Tuning a helical minibinder against ribosomal protein S6e

The starting design is an 86-residue minibinder that lays its second and third helices against 30S ribosomal protein S6e from Candidatus Woesearchaeota. All structures and binding outcomes here are computed predictions, and none comes from an experiment.

Target sequence: MKAVISTKDGNNHMRELPEQAASALHGKRIGDSIKGELIDLTGYELQITGGSTSAGFPLRRDAAGEGLKKIFSVRGIGIQKVRPGQRVRKTVAGNIIGPTTAAVNLKVLKEGKAPLAQAEAKDSSAESA

Starting binder: GLIRKFRKLARKFRRLLRRAKSMSKKDFRREYRRLVREFRRLDKELYRFVQEYADDDEMEEEIDRHMELYAENMRLALQADKLAAQ

Folding the sequences together gives this model.
């Protein structure tokens, strides 16, 4: 599972979550805040803002539950008609983080003591022997 | 097809959940990971299927059937995930 962490300054930091950290996110919903300790970011507080499954289904905050939902796309650029009774079906994942979730979007609510650059470097360079 | 694969996976998750008390934690986690890998493969197959037939009214009921099986598998997988974390 990848996490895309957005800081208040607008920067994004990508990190790969180990299985234990990913499992700690399972069952949580978009909109939930989490303690950074769950993903090895001591002192941080983060909010889950989005995500996607490994297949590419986006998770939707407004789609309650563990399953998939059909939604009308108001912003479906490829839609030729928009009229009553005309359906443009898009399938999205529900708002619950699960084992099929491959990416999560996190927003920093409170910064911890360790800078994200250091935590990001630790993840990327953990393989140095 | 894909319906059969989802039904088979749900049976595997249910069997894993039934055997949780008689399995070592290591064996339980190993089987759980194997089933999750299979679930992720079926997720990709379902994505392609839904994208291909998104505007096909004749396939609407078939897509709904797949979505119900996906939800069932997710519920079972989340239950197994809690046990794997213990």
């Amino acid at each position: 599972m990848k996490a895309v962490i957005s800081t208040k300054d607008g920067n994004n930091h990508m990190r790969e979550l180990p299985e234990q950290a990913a499992s700690a996110l399972h069952g949580k919903r978009i909109g939930d805040s989490i303690k950074g300790e769950l993903i090895d970011l001591t002192g941080y507080e983060l909010q889950i803002t989005g995500g996607s499954t490994s297949a590419g289904f986006p998770l939707r905050r407004d789609a309650a539950g563990e399953g998939l939902k059909k939604i009308f796309s108001v912003r479906g650029i490829g839609i030729q008609k928009v009229r009553p009774g005309q359906r443009v079906r898009k399938t999205v994942a529900g708002n619950i983080i699960g084992p099929t979730t491959a990416a999560v979007n996190l927003k920093v609510l409170k910064e911890g003591k360790a800078p994200l650059a250091q935590a990001e470097a630790k993840d990327s360079s953990a393989e140095s022997a | 097809g894909l319906i059969r694969k989802f039904r088979k996976l749900a049976r595997k998750f249910r069997r894993l959940l039934r055997r949780a008390k008689s399995m070592s934690k290591k064996d339980f986690r190993r089987e759980y990971r194997r089933l999750v890998r299979e679930f992720r493969r079926l997720d990709k197959e379902l994505y392609r299927f839904v994208q291909e037939y998104a505007d096909d009214d004749e396939m609407e009921e078939e897509i709904d059937r797949h979505m119900e099986l996906y939800a069932e598998n997710m519920r079972l997988a989340l239950q197994a995930d809690k046990l794997a974390a213990q």

Binder helix 2 runs along the target loops carrying Thr53 to Phe57 and Pro99 to Thr100. Helix 3 covers target Glu66 to Lys70 and reaches His26, while acidic residues near its start pair with target Arg89 and Lys70. Each step mutates the running best, initially this design, and is compared with it.

Step 1 is D55E, in the loop between these helices, where binder Asp55 grazes target Arg89. Predicted stability is essentially unchanged, and the mutation is not kept. Glutamate only brushes target Val88 and Arg89, so its extra length seems to buy nothing.

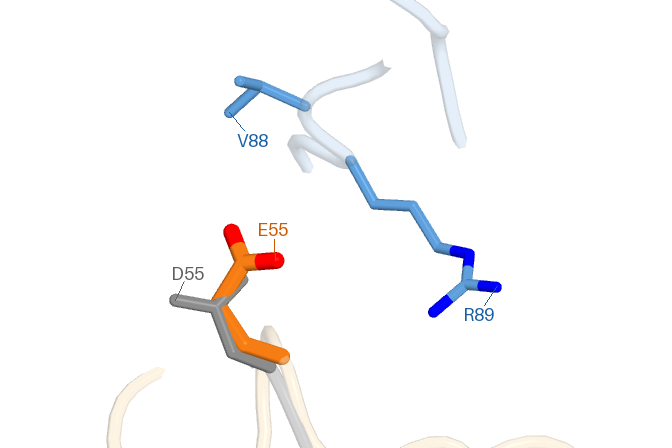
D55E beside target Val88 and Arg89, with the old side chain gray, the new one orange and target residues blue. In every panel, a dashed line is a polar contact in that particular model; only those that persist from model to model count as bonds in the text.

Step 2, A77I+D81N, changes helix 3. Binder Ala77 lightly touches target Pro99, and Asp81 hydrogen-bonds to target Ser23 and His26. The pair is predicted to destabilize the complex and is dropped. No reliable bound arrangement emerges, so contacts cannot tell us whether added bulk or lost charge matters more.

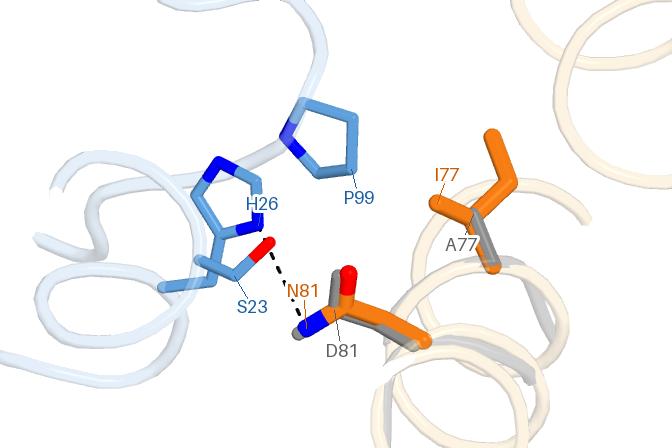
A77I+D81N with target Ser23, His26 and Pro99.

In step 3, D57L+E60Q replaces binder Asp57 and Glu60, both salt-bridged to target Arg89. The modelled complex is about as stable as before, so the starting design stays. Leu57 hardly reaches Arg89, while Gln60 rests against it and hydrogen-bonds to target Lys70. Either these contacts compensate or the salt bridges contribute little.

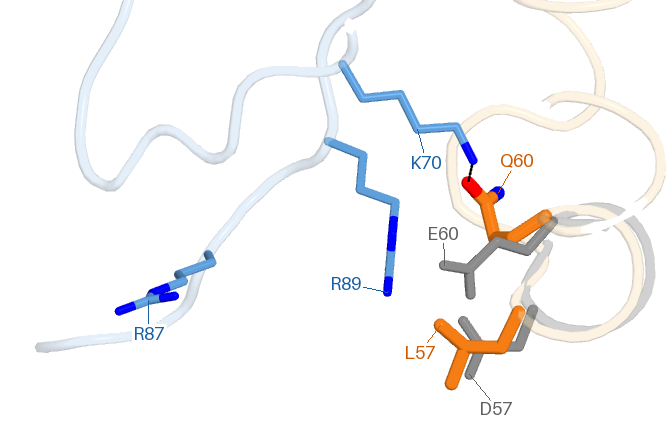
D57L+E60Q with target Lys70, Arg87 and Arg89.

Step 4 tries Y47K on helix 2, where binder Tyr47 lies against target Ala55, Gly56 and Phe57. The prediction is neutral, and tyrosine remains. Lysine still contacts Ala55 and Phe57 and hydrogen-bonds to the backbone of Ala55 and Gly56, suggesting that this site does not require a ring.

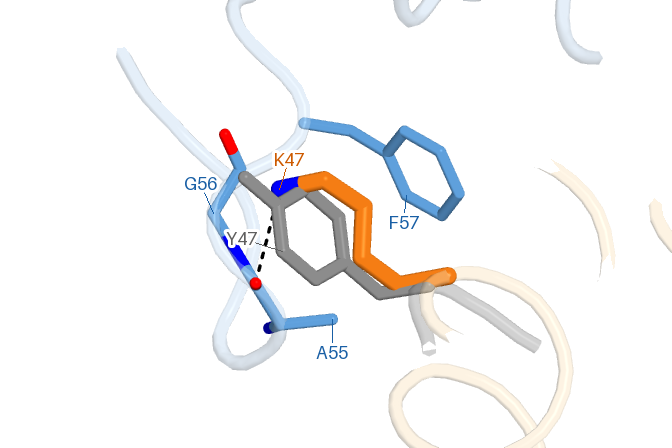
Y47K with target Ala55, Gly56 and Phe57.

Step 5 is D81S alone, replacing the binder aspartate that bonds to target Ser23 and His26. It is predicted to stabilize the complex and becomes the running best. Serine keeps the hydrogen bond and packing with His26, and binder Ala77 takes over from Met74 against target Pro99. A small, neutral hydroxyl may cost less to pull out of water than a carboxylate.

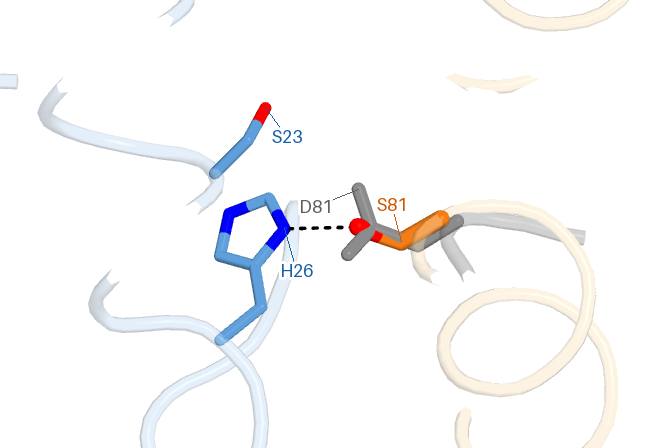
D81S with target Ser23 and His26.

Step 6 combines M74H+S81L. Binder Met74 sits against target Glu66, Gly98 and Thr100, and Ser81 bonds to target His26. Strong destabilization is predicted, with no dependable pose, and both are discarded. Leucine cannot make serine's side-chain hydrogen bond, and histidine is stiffer and more polar than methionine, so either could be responsible.

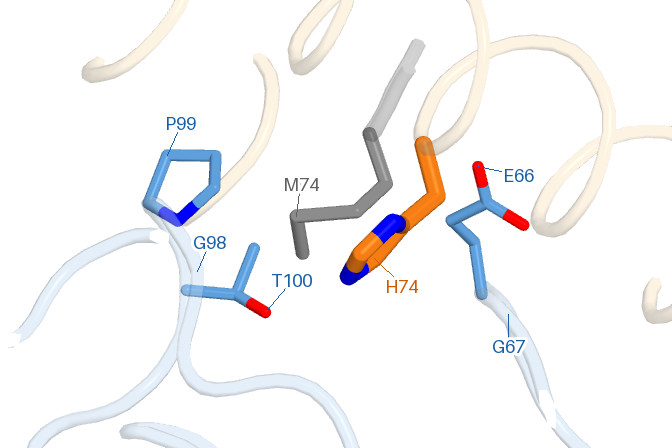
M74H with target Glu66, Gly98, Pro99 and Thr100.

Step 7, D64E, lengthens binder Asp64, which forms a salt bridge with target Lys70. Computed stability holds level, so aspartate stays. Glutamate makes the same bridge, probably because the flexible lysine can meet an acid of either length.

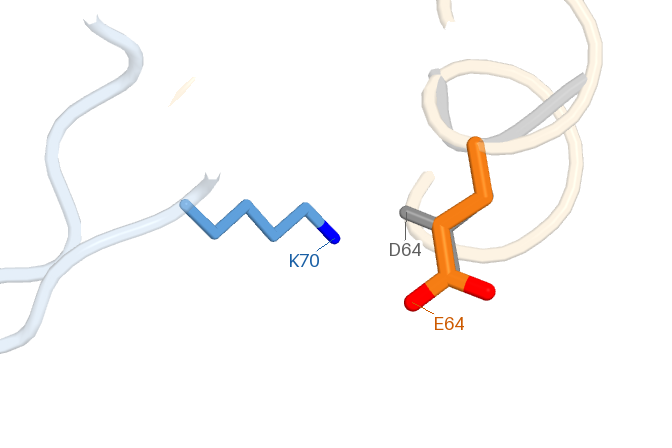
D64E with target Lys70.

In step 8, F39L+L78V shrinks binder Phe39, which contacts target Thr100, and Leu78, which contacts target His26, Glu66 and Pro99. This is predicted to destabilize the complex and is set aside. Leu39 still meets Thr100, but Val78 only skims target Gly27 and Ile97 to Pro99. Binder Asp43 also loses its backbone bond to target Ala55 and its contact with Thr100. Looser packing is a plausible cause, though neither mutation is isolated.

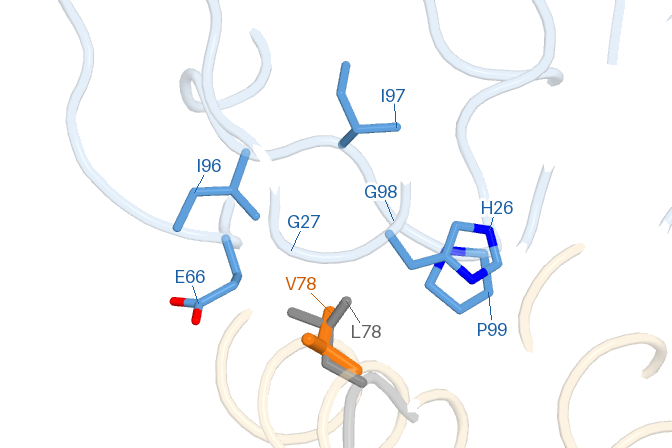
L78V with target His26, Gly27, Glu66 and Ile96 to Pro99.

Step 9 is V36M+L46Y, where binder Val36 rests on target Pro99 and binder Leu46 on target Leu68. The complex is predicted to be greatly destabilized, and the running best stands. There is no trustworthy pose to inspect, but both replacements are larger, so crowding is a reasonable guess.

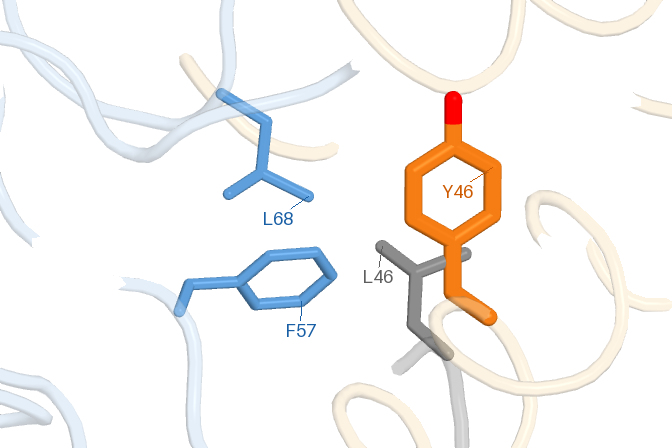
L46Y with target Phe57 and Leu68.

Step 10 brings D43L+A71G. Binder Asp43 hydrogen-bonds to target Thr53 and the Ala55 backbone and touches Thr100, while Ala71 just reaches target Gly67. Together they are predicted to stabilize the complex, and both carry forward. Leu43 nestles among target Thr53, Ala55, Phe57 and Thr100, whereas Gly71 makes only glancing contact. The likely gain is a hydrophobic side chain replacing a charge in a partly nonpolar site, although glycine's share cannot be separated.

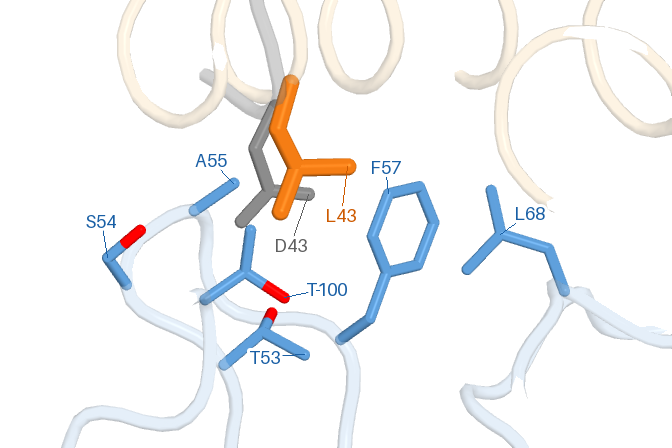
D43L with target Thr53, Ala55, Phe57 and Thr100.

Step 11, R40Y, replaces binder Arg40, which hydrogen-bonds to the backbone of target Pro99 and leans on Thr100. A large destabilization is predicted, so arginine stays. Tyrosine keeps both interactions and adds packing against target Ser54 and Pro99, while binder Lys44 loses contact with target Ala55. These contacts do not explain so large a loss; arginine's charge or flexibility may matter.

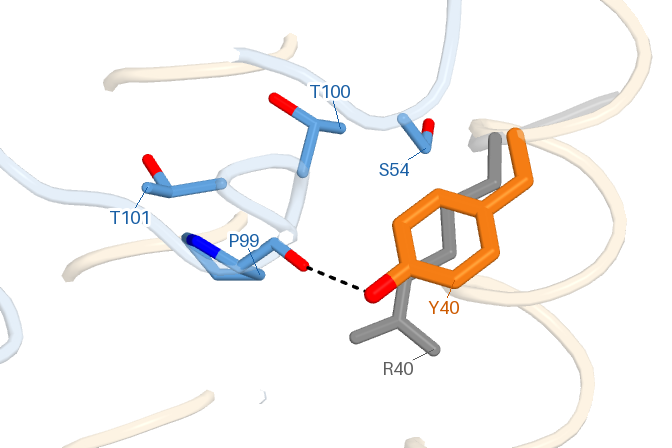
R40Y with target Ser54, Pro99 and Thr100.

Step 12 is V50N+L78N. Binder Val50 touches target Thr91, and Leu78 lies against target His26, Glu66 and Pro99. Predicted stability scarcely moves, and neither is adopted. Asn50 hydrogen-bonds to Thr91 and touches target Phe57, while Asn78 bonds to the backbone of target Ile97. New polar interactions appear to offset the lost hydrophobic packing.

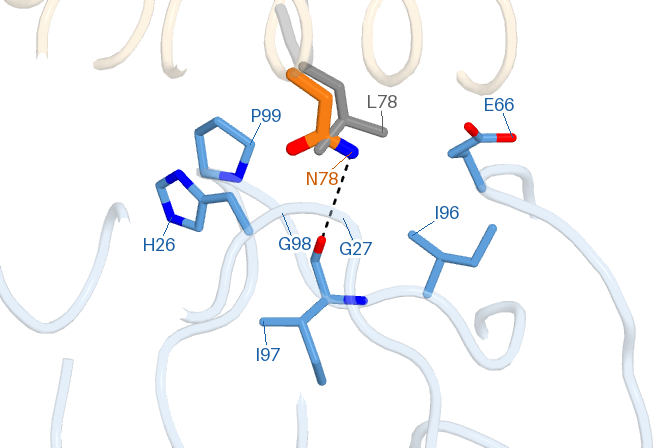
L78N with target His26, Glu66, Ile97 and Pro99.

Step 13 makes K44R+Y47A+L78I. Binder Lys44 contacts target Ala55, Tyr47 covers target Ala55 to Phe57, and Leu78 again meets target His26, Glu66 and Pro99. The trio is predicted to stabilize the complex and becomes the running best. Arg44 hardly touches Ala55, Ala47 retains contact with Phe57, and Ile78 settles against target His26, Gly27 and Gly98. Binder Lys82 gains hydrogen bonds to the backbone of target Ser23 and His26, and binder Met67 trades target Lys69 for Thr91. Helix 3 may be seating better, but no single mutation can take the credit.

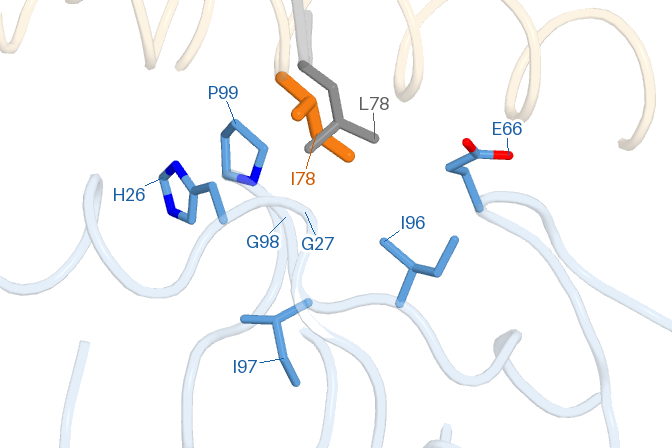
L78I with target His26, Gly27, Glu66, Gly98 and Pro99.

In step 14, A54E+M67F changes binder Ala54, now only grazing target Arg89, and Met67, which lies on target Leu68, Lys70 and Thr91. Stabilization is predicted, and both are kept. Glu54 packs against target Arg89 and Lys90, with backbone-mediated hydrogen bonds to each. Phe67 adds target Lys69 to methionine's partners, and binder Arg75 gains a salt bridge to target Glu66. An acid beside a basic stretch and a ring across lysine's aliphatic stems could each contribute.

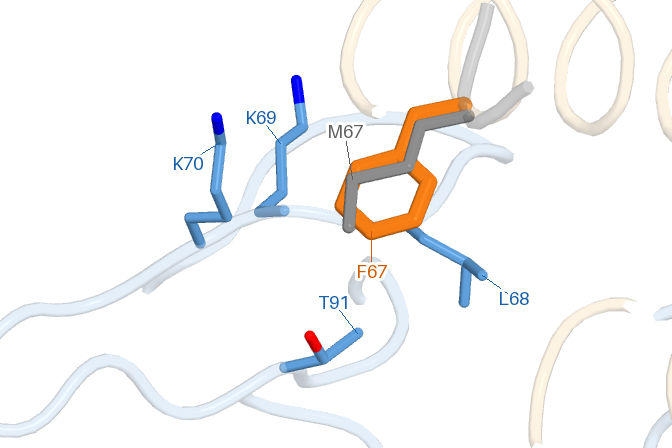
M67F with target Leu68, Lys69, Lys70 and Thr91.

Step 15 tries G71Y, where binder Gly71 has only faint contact with target Glu66 and Gly67. The modelled complex is neither stabilized nor destabilized appreciably, so glycine remains. Tyrosine does lie against both residues, which suggests there is room here but little to gain by filling it.

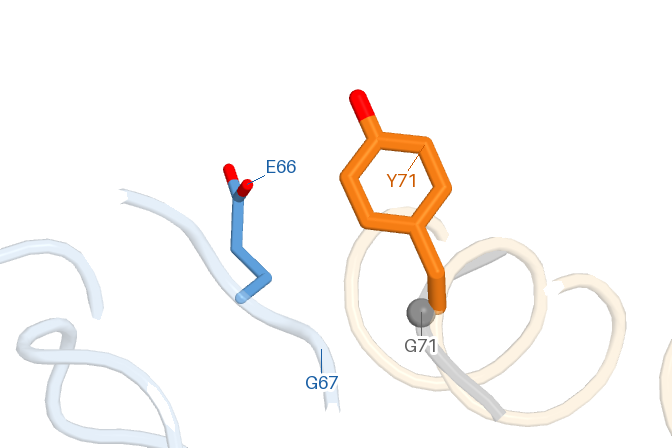
G71Y with target Glu66 and Gly67.

Step 16 is F67W+R75K. Binder Phe67 spans target Leu68 to Lys70 and Thr91, and Arg75 pairs with target Glu66. The mutations are predicted to destabilize the complex sharply and are dropped. Trp67 contacts target Phe57 instead, and Lys75 touches Glu66 without the salt bridge. Binder Leu46 also loses target Leu68, and binder Asp57 loses its bridge to target Arg89. The bigger ring may disturb the surrounding fit, though the shorter lysine could share the blame.

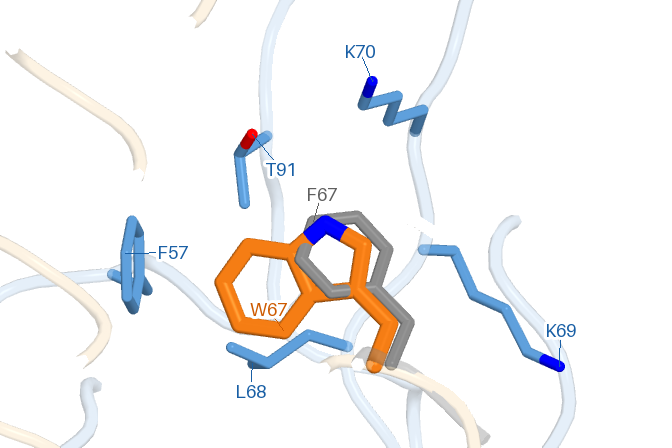
F67W with target Phe57, Leu68 to Lys70 and Thr91.

Step 17 combines R40F+Y70L+S81R. Binder Arg40 bonds to the target Pro99 backbone, Tyr70 covers target Gly67 and Leu68 and bonds to Thr100, and Ser81 now bonds to target Ser23 and His26. The prediction is a much less stable complex with no reliable pose, and none is kept. Lost hydrogen bonds at 40 and 70 or added bulk at 81 could all play a part.

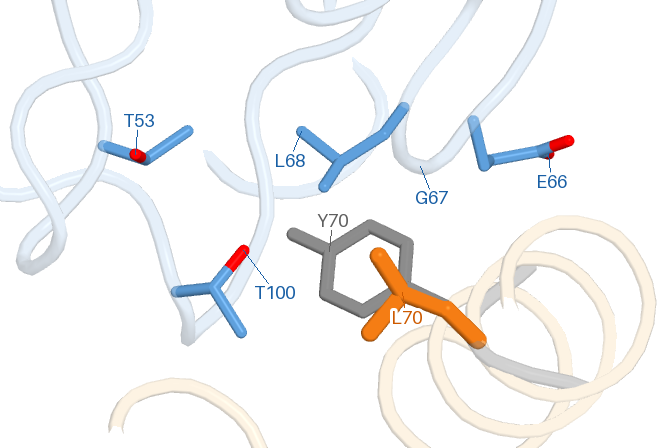
Y70L with target Gly67, Leu68 and Thr100.

The overall best is the design from step 14, carrying D43L+K44R+Y47A+A54E+M67F+A71G+L78I+D81S. It is predicted to form a far more stable complex than the starting design, and its interface is modelled with confidence.

Final binder: GLIRKFRKLARKFRRLLRRAKSMSKKDFRREYRRLVREFRRLLRELARFVQEYEDDDEMEEEIDRHFELYGENMRLAIQASKLAAQ

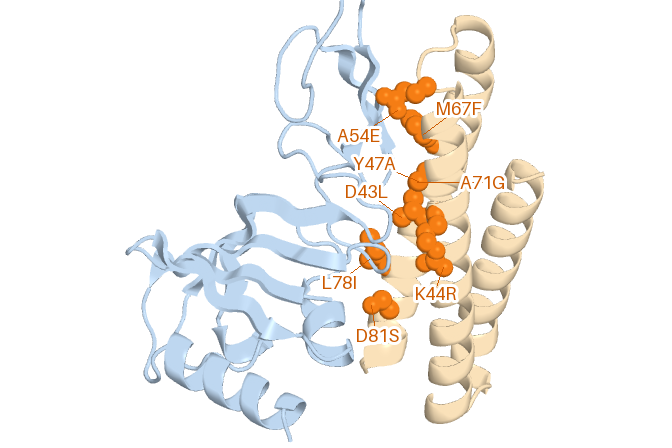
The final complex, with the target pale blue, the binder pale orange and side chains that differ from the start as orange spheres.

For this target, the predictions favor a hydrophobic center of well-matched size. That means binder Leu43 against target Ala55 and Phe57, Leu46 on target Leu68, Phe67 across target Leu68 to Lys70, and Ile78 beside target His26. Binder Val36, Phe39, Tyr70 and Met74 complete the surface along target Gly98 to Thr100. These positions were all changed in combinations, so their individual preferences remain inferences.

Around that center, the predictions favor binder arginine at 40 by the target Pro99 backbone and a small hydroxyl at 81 by target His26, both supported by single mutations. The best design also faces target Arg89 and Lys70 with acids at 54, 57 and 64, and target Glu66 with Arg75. Binder positions 47, 55 and 71 look tolerant. The predictions argue against an aromatic at 40 and, with less certainty about the individual culprit, against bulky residues at 81, larger ones at 36 and 46, tryptophan at 67 and valine at 78.